Designing a nanobody against chloroplast translation initiation factor IF-1

The starting design is a 119-residue nanobody that sits across the strands and neighbouring loops of chloroplast translation initiation factor IF-1. All structures here are models, and each gain or loss in binding is a computed prediction that no experiment has checked.

Target sequence: MKEQKWIHEGLITESLPNGMFWVRLDNEDPILGYVSGRIRRSSIRILPGDRVKIEVSRYDSTRGRIIYRLRNKDSND

Starting nanobody: ELQLVESGGGLVQAGGSLTVSCAASGDISNIYFIGWSRQAPGKERELVAEIHKNGFIIYADTVKGRFTISRDNAKNTLYLQMNSLKPEDTAMYYCAAGTYVGGRPSYHWGQGTQVTVSG

Computed backbone of the complex, before any changes:
């Protein structure tokens, strides 16, 4: 059976123990997030206030895998 | 067991002010965020304001500049000061909290307090 996953956007609101984060999804649901191995191996740090894309399984909607940090829009400079 | 009890709702004229309160008791040491959501008849519940253990605060765009969330840690009480109230602020206001114990989140809601803003 293929695993079904949805991609959501959300706001990181707090760091938790064990590398977890509170994430407030744009649909306003609170969930737990954990960073993907790729993000952890990059020099990217996830901080409160960051916006992220998060991968959520249909079989466990209480947590998701943070797959990248969204960038602020580039300035015109 | 975490218990959340709201109070302070009522009837207020447009342009007026009101403070609602949420008293937290029981297993309060595991709260990571606490805040306010509201639901008007026929509408979806929406986040109003939320404060995190680390001090991070969220406000809905519709209330920024008018509402202020705060807490009194000595009394374990959360407040929402509502100024410049509008009829569209009429809703049941719920206190809500998120806890994190043993790697497991849990979400808690109070019974709500009604705020009615008349023109």
């Amino acid at each position: 059976m293929k695993e079904q996953k949805w991609i959501h956007e959300g706001l990181i609101t707090e760091s938790l123990p064990n590398g977890m984060f509170w994430v407030r999804l744009d649909n306003e649901d609170p969930i737990l997030g954990y960073v993907s191995g790729r993000i952890r191996r990059s020099s990217i740090r996830i901080l409160p206030g960051d916006r992220v894309k998060i991968e959520v399984s249909r079989y466990d909607s209480t947590r998701g895998r943070i797959i990248y940090r969204l960038r602020n829009k580039d300035s015109n400079d | 067991e975490l218990q959340l009890v709201e109070s302070g709702g009522g009837l207020v004229q447009a342009g007026g002010s009101l403070t609602v309160s949420c008293a937290a008791s029981g297993d309060i040491s595991n709260i990571y965020f606490i805040g306010w959501s509201r639901q008007a008849p026929g509408k979806e519940r929406e986040l109003v304001a939320e404060i995190h253990k680390n001090g991070f605060i969220i406000y809905a765009d519709t209330v920024k500049g008018r509402f202020t969330i705060s807490r009194d840690n000595a009394k374990n009480t959360l407040y929402l000061q509502m100024n410049s109230l509008k009829p569209e602020d009429t809703a049941m206001y719920y206190c809500a909290a998120g806890t994190y114990v043993g790697g497991r989140p849990s979400y808690h809601w109070g019974q709500g307090t009604q705020v009615t803003v008349s023109g």

Residues are numbered sequentially along each chain, without an antibody numbering scheme. The binder's CDR1 and CDR3 surround a largely hydrophobic patch: Y32, F33, P105 and Y107 meet target W22, while Y100 covers target L16, P17 and L32. In CDR2, H52 and N54 hydrogen bond to target T13 and E14, F56 and I58 rest on target L11 and T13, and E50 forms a salt bridge with target R24. The backbone of framework residue L47 hydrogen bonds to target E28. This design is the first running best.

1. H to Y at position 52, F to I at 56 and P to A at 105 leave predicted affinity about level. Binder Y52 gives up histidine's hydrogen bonds to target T13 and E14 but reaches target W22. The smaller I56 loses target L11 and G49, while A105 keeps proline's contacts. Gains and losses may cancel, and the starting design remains the running best.

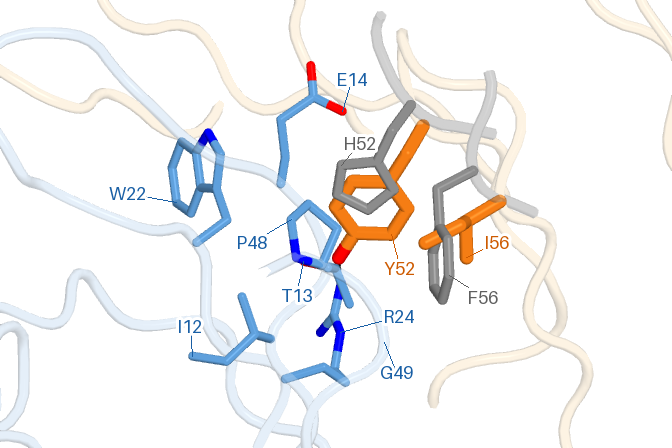
F to I at 56 and H to Y at 52, with old side chains gray, new ones orange and target residues, including T13, E14, W22 and P48, blue. These views use one predicted model apiece and draw its polar contacts as dashes; a bond that most other predictions lack is treated as absent in the text.

2. With H to Y at position 52, K to R at 53 and F to I at 56, the variant scores above the start. Binder Y52 hydrogen bonds to target T13 and touches target W22, and R53 makes a backbone hydrogen bond to target E14, which lysine only grazed. Binder I56 retains only target T13. The comparison with variant 1 suggests that arginine helps, but the two also differ at 105. All three substitutions carry forward.

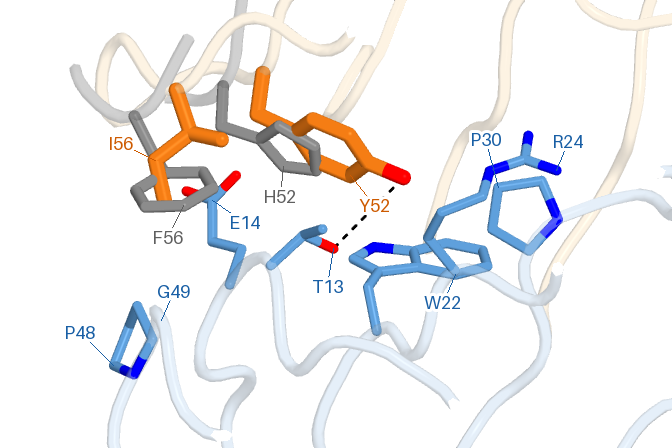
H to Y at 52 and F to I at 56, near target T13, E14, W22 and P48.

3. Y to L at position 32 and I to S at 56 make predicted affinity fall sharply. In the running best, Y32 spans target E14, L16 and W22, and I56 leans on target T13. Both replacements offer less nonpolar surface, a plausible cost. The variant cannot be placed reliably on the target, so its contacts are unknown.

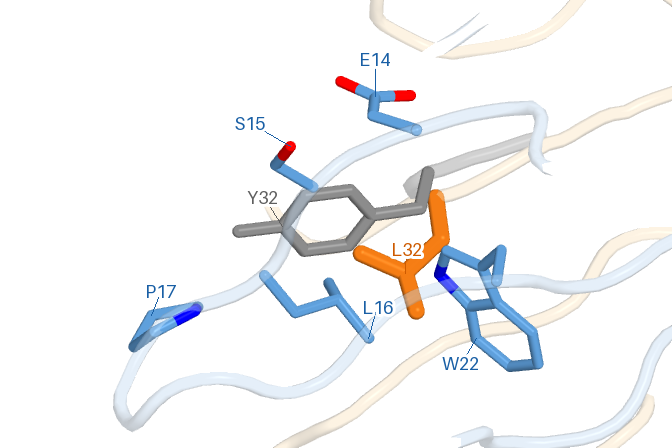
Y to L at 32, laid onto the earlier design's pose beside target E14, L16 and W22.

4. I to T at position 28, I to V at 31, N to S at 54 and P to A at 105 together score above the running best. Binder S54 keeps asparagine's hydrogen bonds, one to the backbone of target T13 and one from its own backbone to target E14, and adds contact with target P48. Binder A105 still touches target W22 and L32, while positions 28 and 31 make no consistent contact. Target W22 also gains a hydrogen bond from binder Y107 and packing from binder Y100. No single substitution can take the credit, and all four are kept.

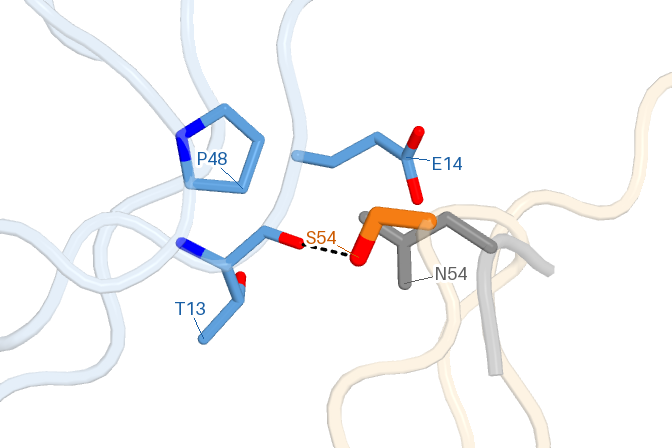
N to S at 54, beside target T13, E14 and P48.

5. The variant with E to Q at position 50, T to W at 99, A to Y at 105 and Y to M at 107 scores far below the running best. No dependable arrangement emerges. Glutamine lacks the charge for the salt bridge to target R24, and methionine removes the tyrosine that hydrogen bonds to target W22. Large rings at 99 and 105 may also crowd that tryptophan.

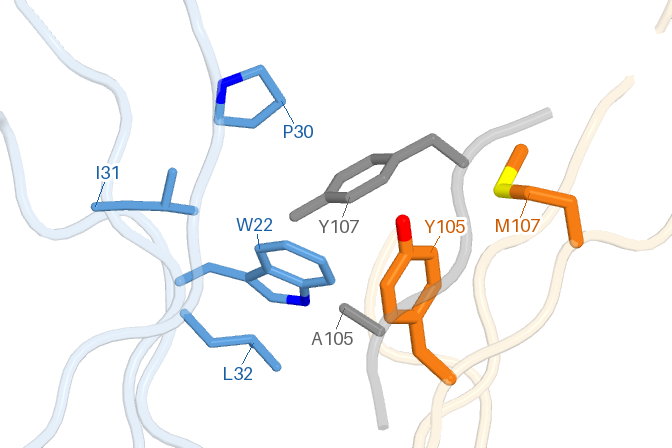
A to Y at 105 and Y to M at 107, near target W22, P30 and L32.

6. After Y to Q at position 52 and S to R at 54, predicted affinity falls steeply. Glutamine removes the ring lying on target T13, and arginine may be too long for serine's place beside target E14 and P48. Both explanations are inferences, since the variant's placement is uncertain.

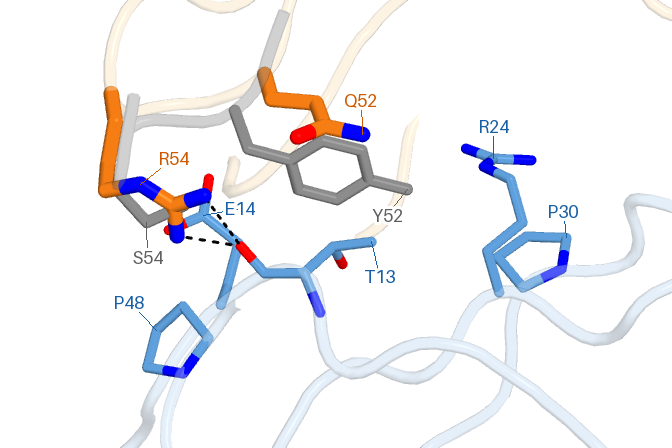
S to R at 54 and Y to Q at 52, near target T13, E14 and P48.

7. Y to N at position 52, S to F at 54 and T to N at 99 score far below the running best. The model settles on no clear complex. Phenylalanine brings bulk and no hydrogen-bonding group to the site beside the backbone of target T13. Binder T99 only brushes target W22, making the CDR2 substitutions the likelier cause.

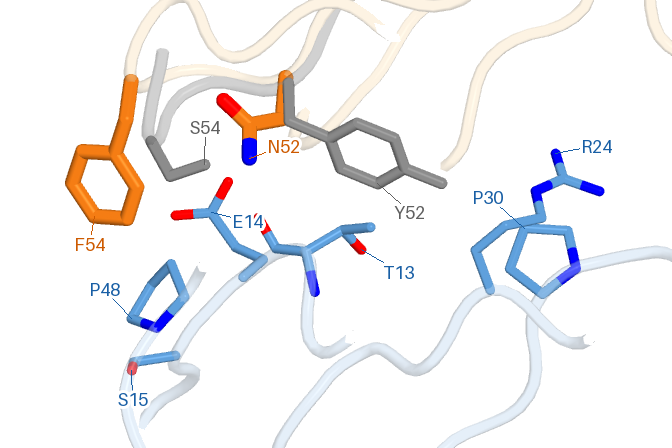
S to F at 54 and Y to N at 52, overlaid on the earlier pose near target T13, E14 and P48.

8. Combining F to Y at position 33, Y to L at 52 and S to H at 54 brings a large fall in predicted affinity. The new contacts are unresolved. Binder F33 lies against target W22 and P30, where an added hydroxyl could be awkward to bury. Losing the ring at 52 or enlarging 54 could matter just as much.

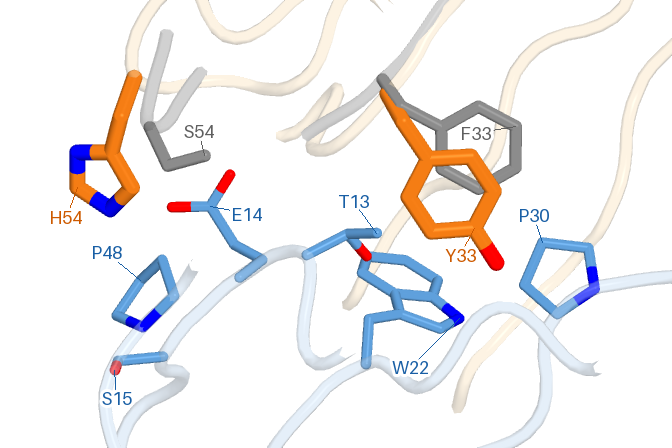
S to H at 54 and F to Y at 33, set on the earlier pose near target T13, E14, W22 and P30.

9. Y to V at position 32, R to H at 53, S to K at 54 and G to W at 98 put the variant far below the running best. It has no trustworthy orientation on the target. Valine probably cannot match tyrosine's reach across target E14, L16 and W22, and tryptophan may not fit where glycine skims target W22. Both CDR2 residues whose backbones bond to target E14 change as well.

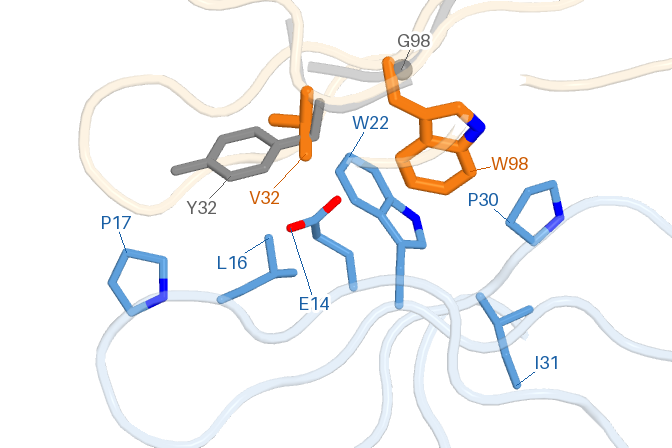
Y to V at 32 and G to W at 98, laid onto the earlier pose near target L16, W22 and P30.

10. With R to K at position 53 and Y to N at 100, predicted affinity falls a long way. In the running best, Y100 covers target L16, P17, M20, W22 and L32, a nonpolar surface that a small amide would cover poorly. That is the likelier cost, although the variant yields no reliable structure and the return to lysine may contribute.

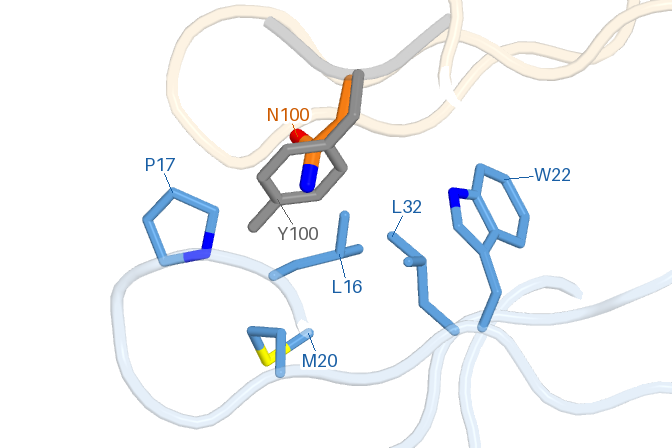
Y to N at 100, among target L16, P17, M20, W22 and L32.

11. S to D at position 54 and Y to S at 100 also score far below the running best. Again the binding geometry is undetermined. Serine at 100 would leave the target's hydrophobic patch exposed, while aspartate at 54 would put a negative charge beside target E14. Either could account for the fall.

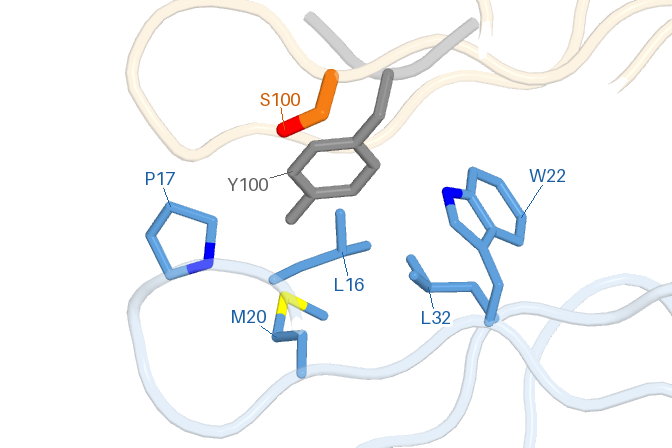
Y to S at 100, among target L16, P17, M20, W22 and L32.

12. Y to H at position 32, E to D at 50 and Y to W at 100 lower predicted affinity greatly. No convincing complex forms in the model, although each substitution keeps a ring or a charge. Aspartate may fall short of target R24, and differently shaped rings may sit poorly around target L16. Chemical similarity does not guarantee a similar fit.

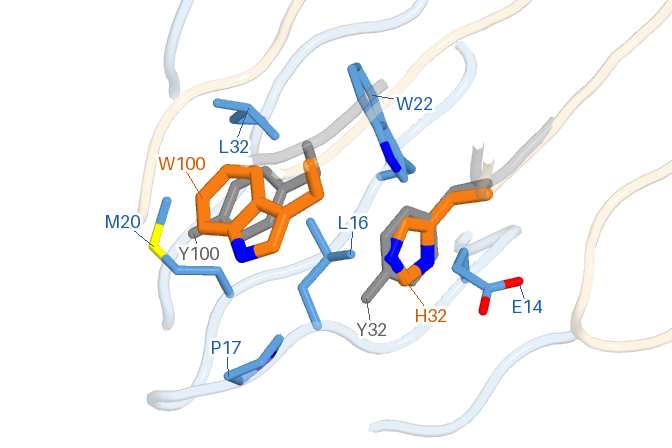
Y to W at 100 and Y to H at 32, near target E14, L16, M20 and W22.

13. The variant carrying Y to L at position 52, R to K at 53 and I to G at 58 scores far below the running best. Glycine deletes the side chain resting on target L11 and R24, and leucine replaces the ring on target T13. CDR2 may lose both packing and rigidity, but the modelled placement is too uncertain to show this.

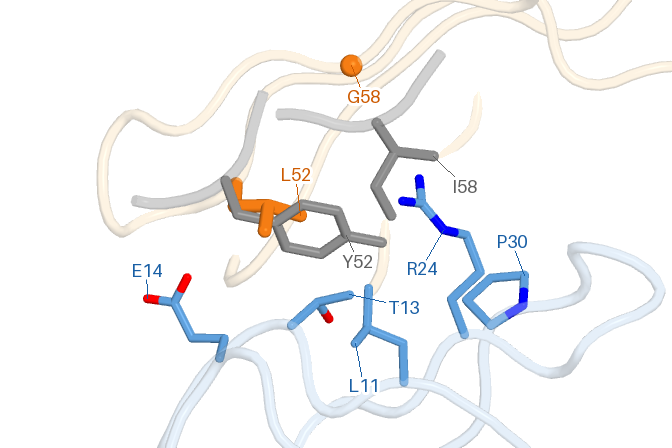
Y to L at 52 and I to G at 58, near target L11, T13 and R24.

14. With F to L at position 33, Y to N at 52, I to M at 56 and Y to I at 107, predicted affinity falls. Each new residue finds contacts: L33 adds target T13 and E14, N52 bonds to the backbone of target T13, M56 reaches target G49, and I107 meets target D29. However, binder S54 loses its hydrogen bonds, and target W22 loses its bond to binder position 107 and its contact with binder Y32. The added contacts apparently do not compensate.

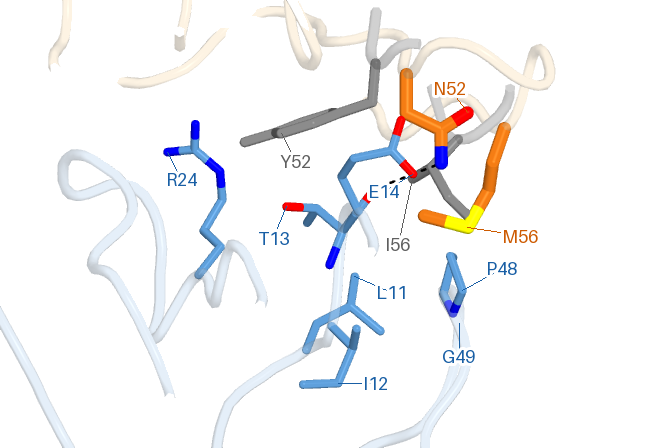
I to M at 56 and Y to N at 52, near target T13, E14, P48 and G49.

15. A to G at position 105 and Y to R at 107 score below the running best, which is still variant 4. Glycine nearly loses alanine's contact with target W22 and L32. Arginine gives up tyrosine's hold on target W22 and P30 for a salt bridge with target D29, but it also comes close to target R24, where the like charges may repel.

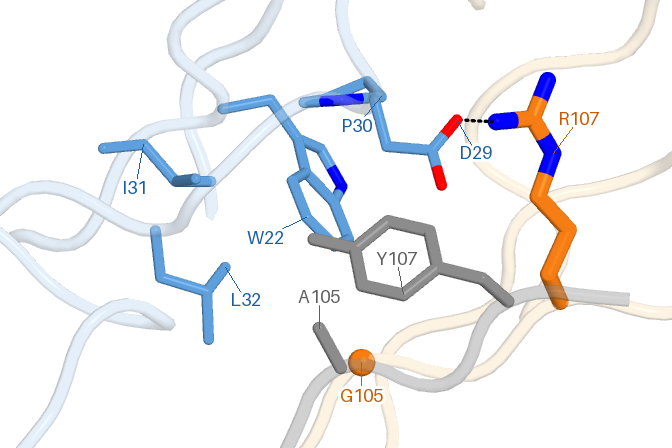
Y to R at 107 and A to G at 105, near target W22, D29, P30 and L32.

16. With I to M at position 34 and Y to R at 107, predicted affinity rises. Binder R107 again pairs with target D29, now without the close approach to target R24 and with binder A105 intact. This suggests that glycine or the arginine's placement hurt variant 15. Binder M34 makes no consistent target contact but could act indirectly, so arginine cannot take sole credit. Both substitutions carry forward.

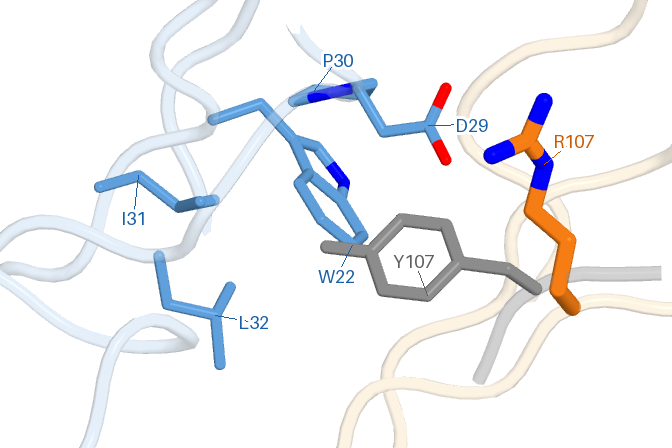
Y to R at 107, near target W22, D29 and P30.

17. S to L at position 54 and Y to W at 100 score far below the new running best. The variant cannot be positioned with any certainty. Leucine lacks serine's hydroxyl for bonding to the backbone of target T13, and tryptophan may fit poorly where tyrosine lies on target L16, P17, M20 and L32. Neither substitution is kept.

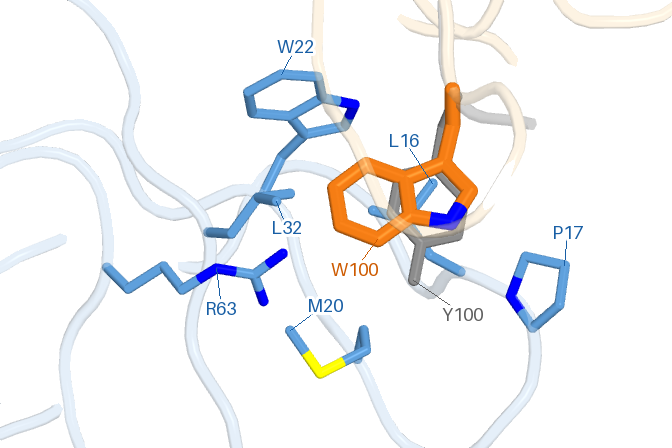
Y to W at 100, overlaid on the earlier pose among target L16, P17, M20 and L32.

The overall best is variant 16, which scores far above the start and has an interface predicted with moderate confidence. Its new residues are T28, V31, M34, Y52, R53, S54, I56, A105 and R107.

Final nanobody: ELQLVESGGGLVQAGGSLTVSCAASGDTSNVYFMGWSRQAPGKERELVAEIYRSGIIIYADTVKGRFTISRDNAKNTLYLQMNSLKPEDTAMYYCAAGTYVGGRASRHWGQGTQVTVSG

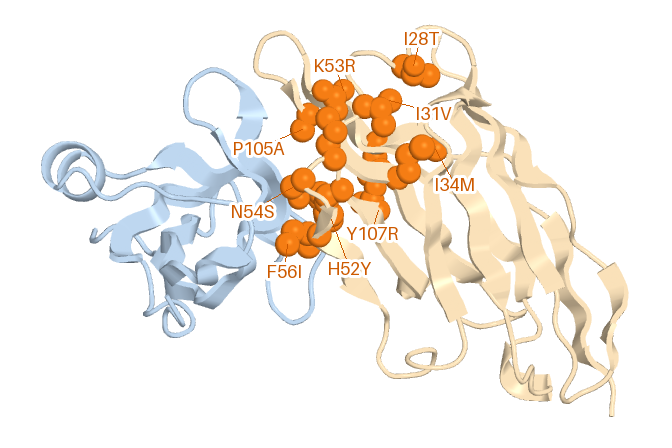
The final complex, with the target pale blue, the binder pale orange and side chains that differ from the start as orange spheres.

The predictions favor a binder that covers the target's hydrophobic patch with aromatic rings: Y100 over target L16, P17, M20 and L32, Y32 against target E14 and L16, and F33 against target W22 and P30. A compact nonpolar residue at 105, alanine or proline, fits beside target W22 and L32.

Along target T13 and E14, they favor tyrosine at binder position 52, arginine at 53 and a small, neutral hydrogen-bonding residue such as serine at 54, with isoleucines packing at 56 and 58. Complementary charges complete the site: binder E50 pairs with target R24, and binder R107 with target D29.

The predictions disfavor variants with bulky or acidic residues at binder position 54, replacements for Y32, F33, E50 or Y100, or glycine at 58 or 105. Each of those substitutions comes in company with others, so these cautions are inferences, best supported at positions 32, 54 and 100, where the pattern repeats across different side chains.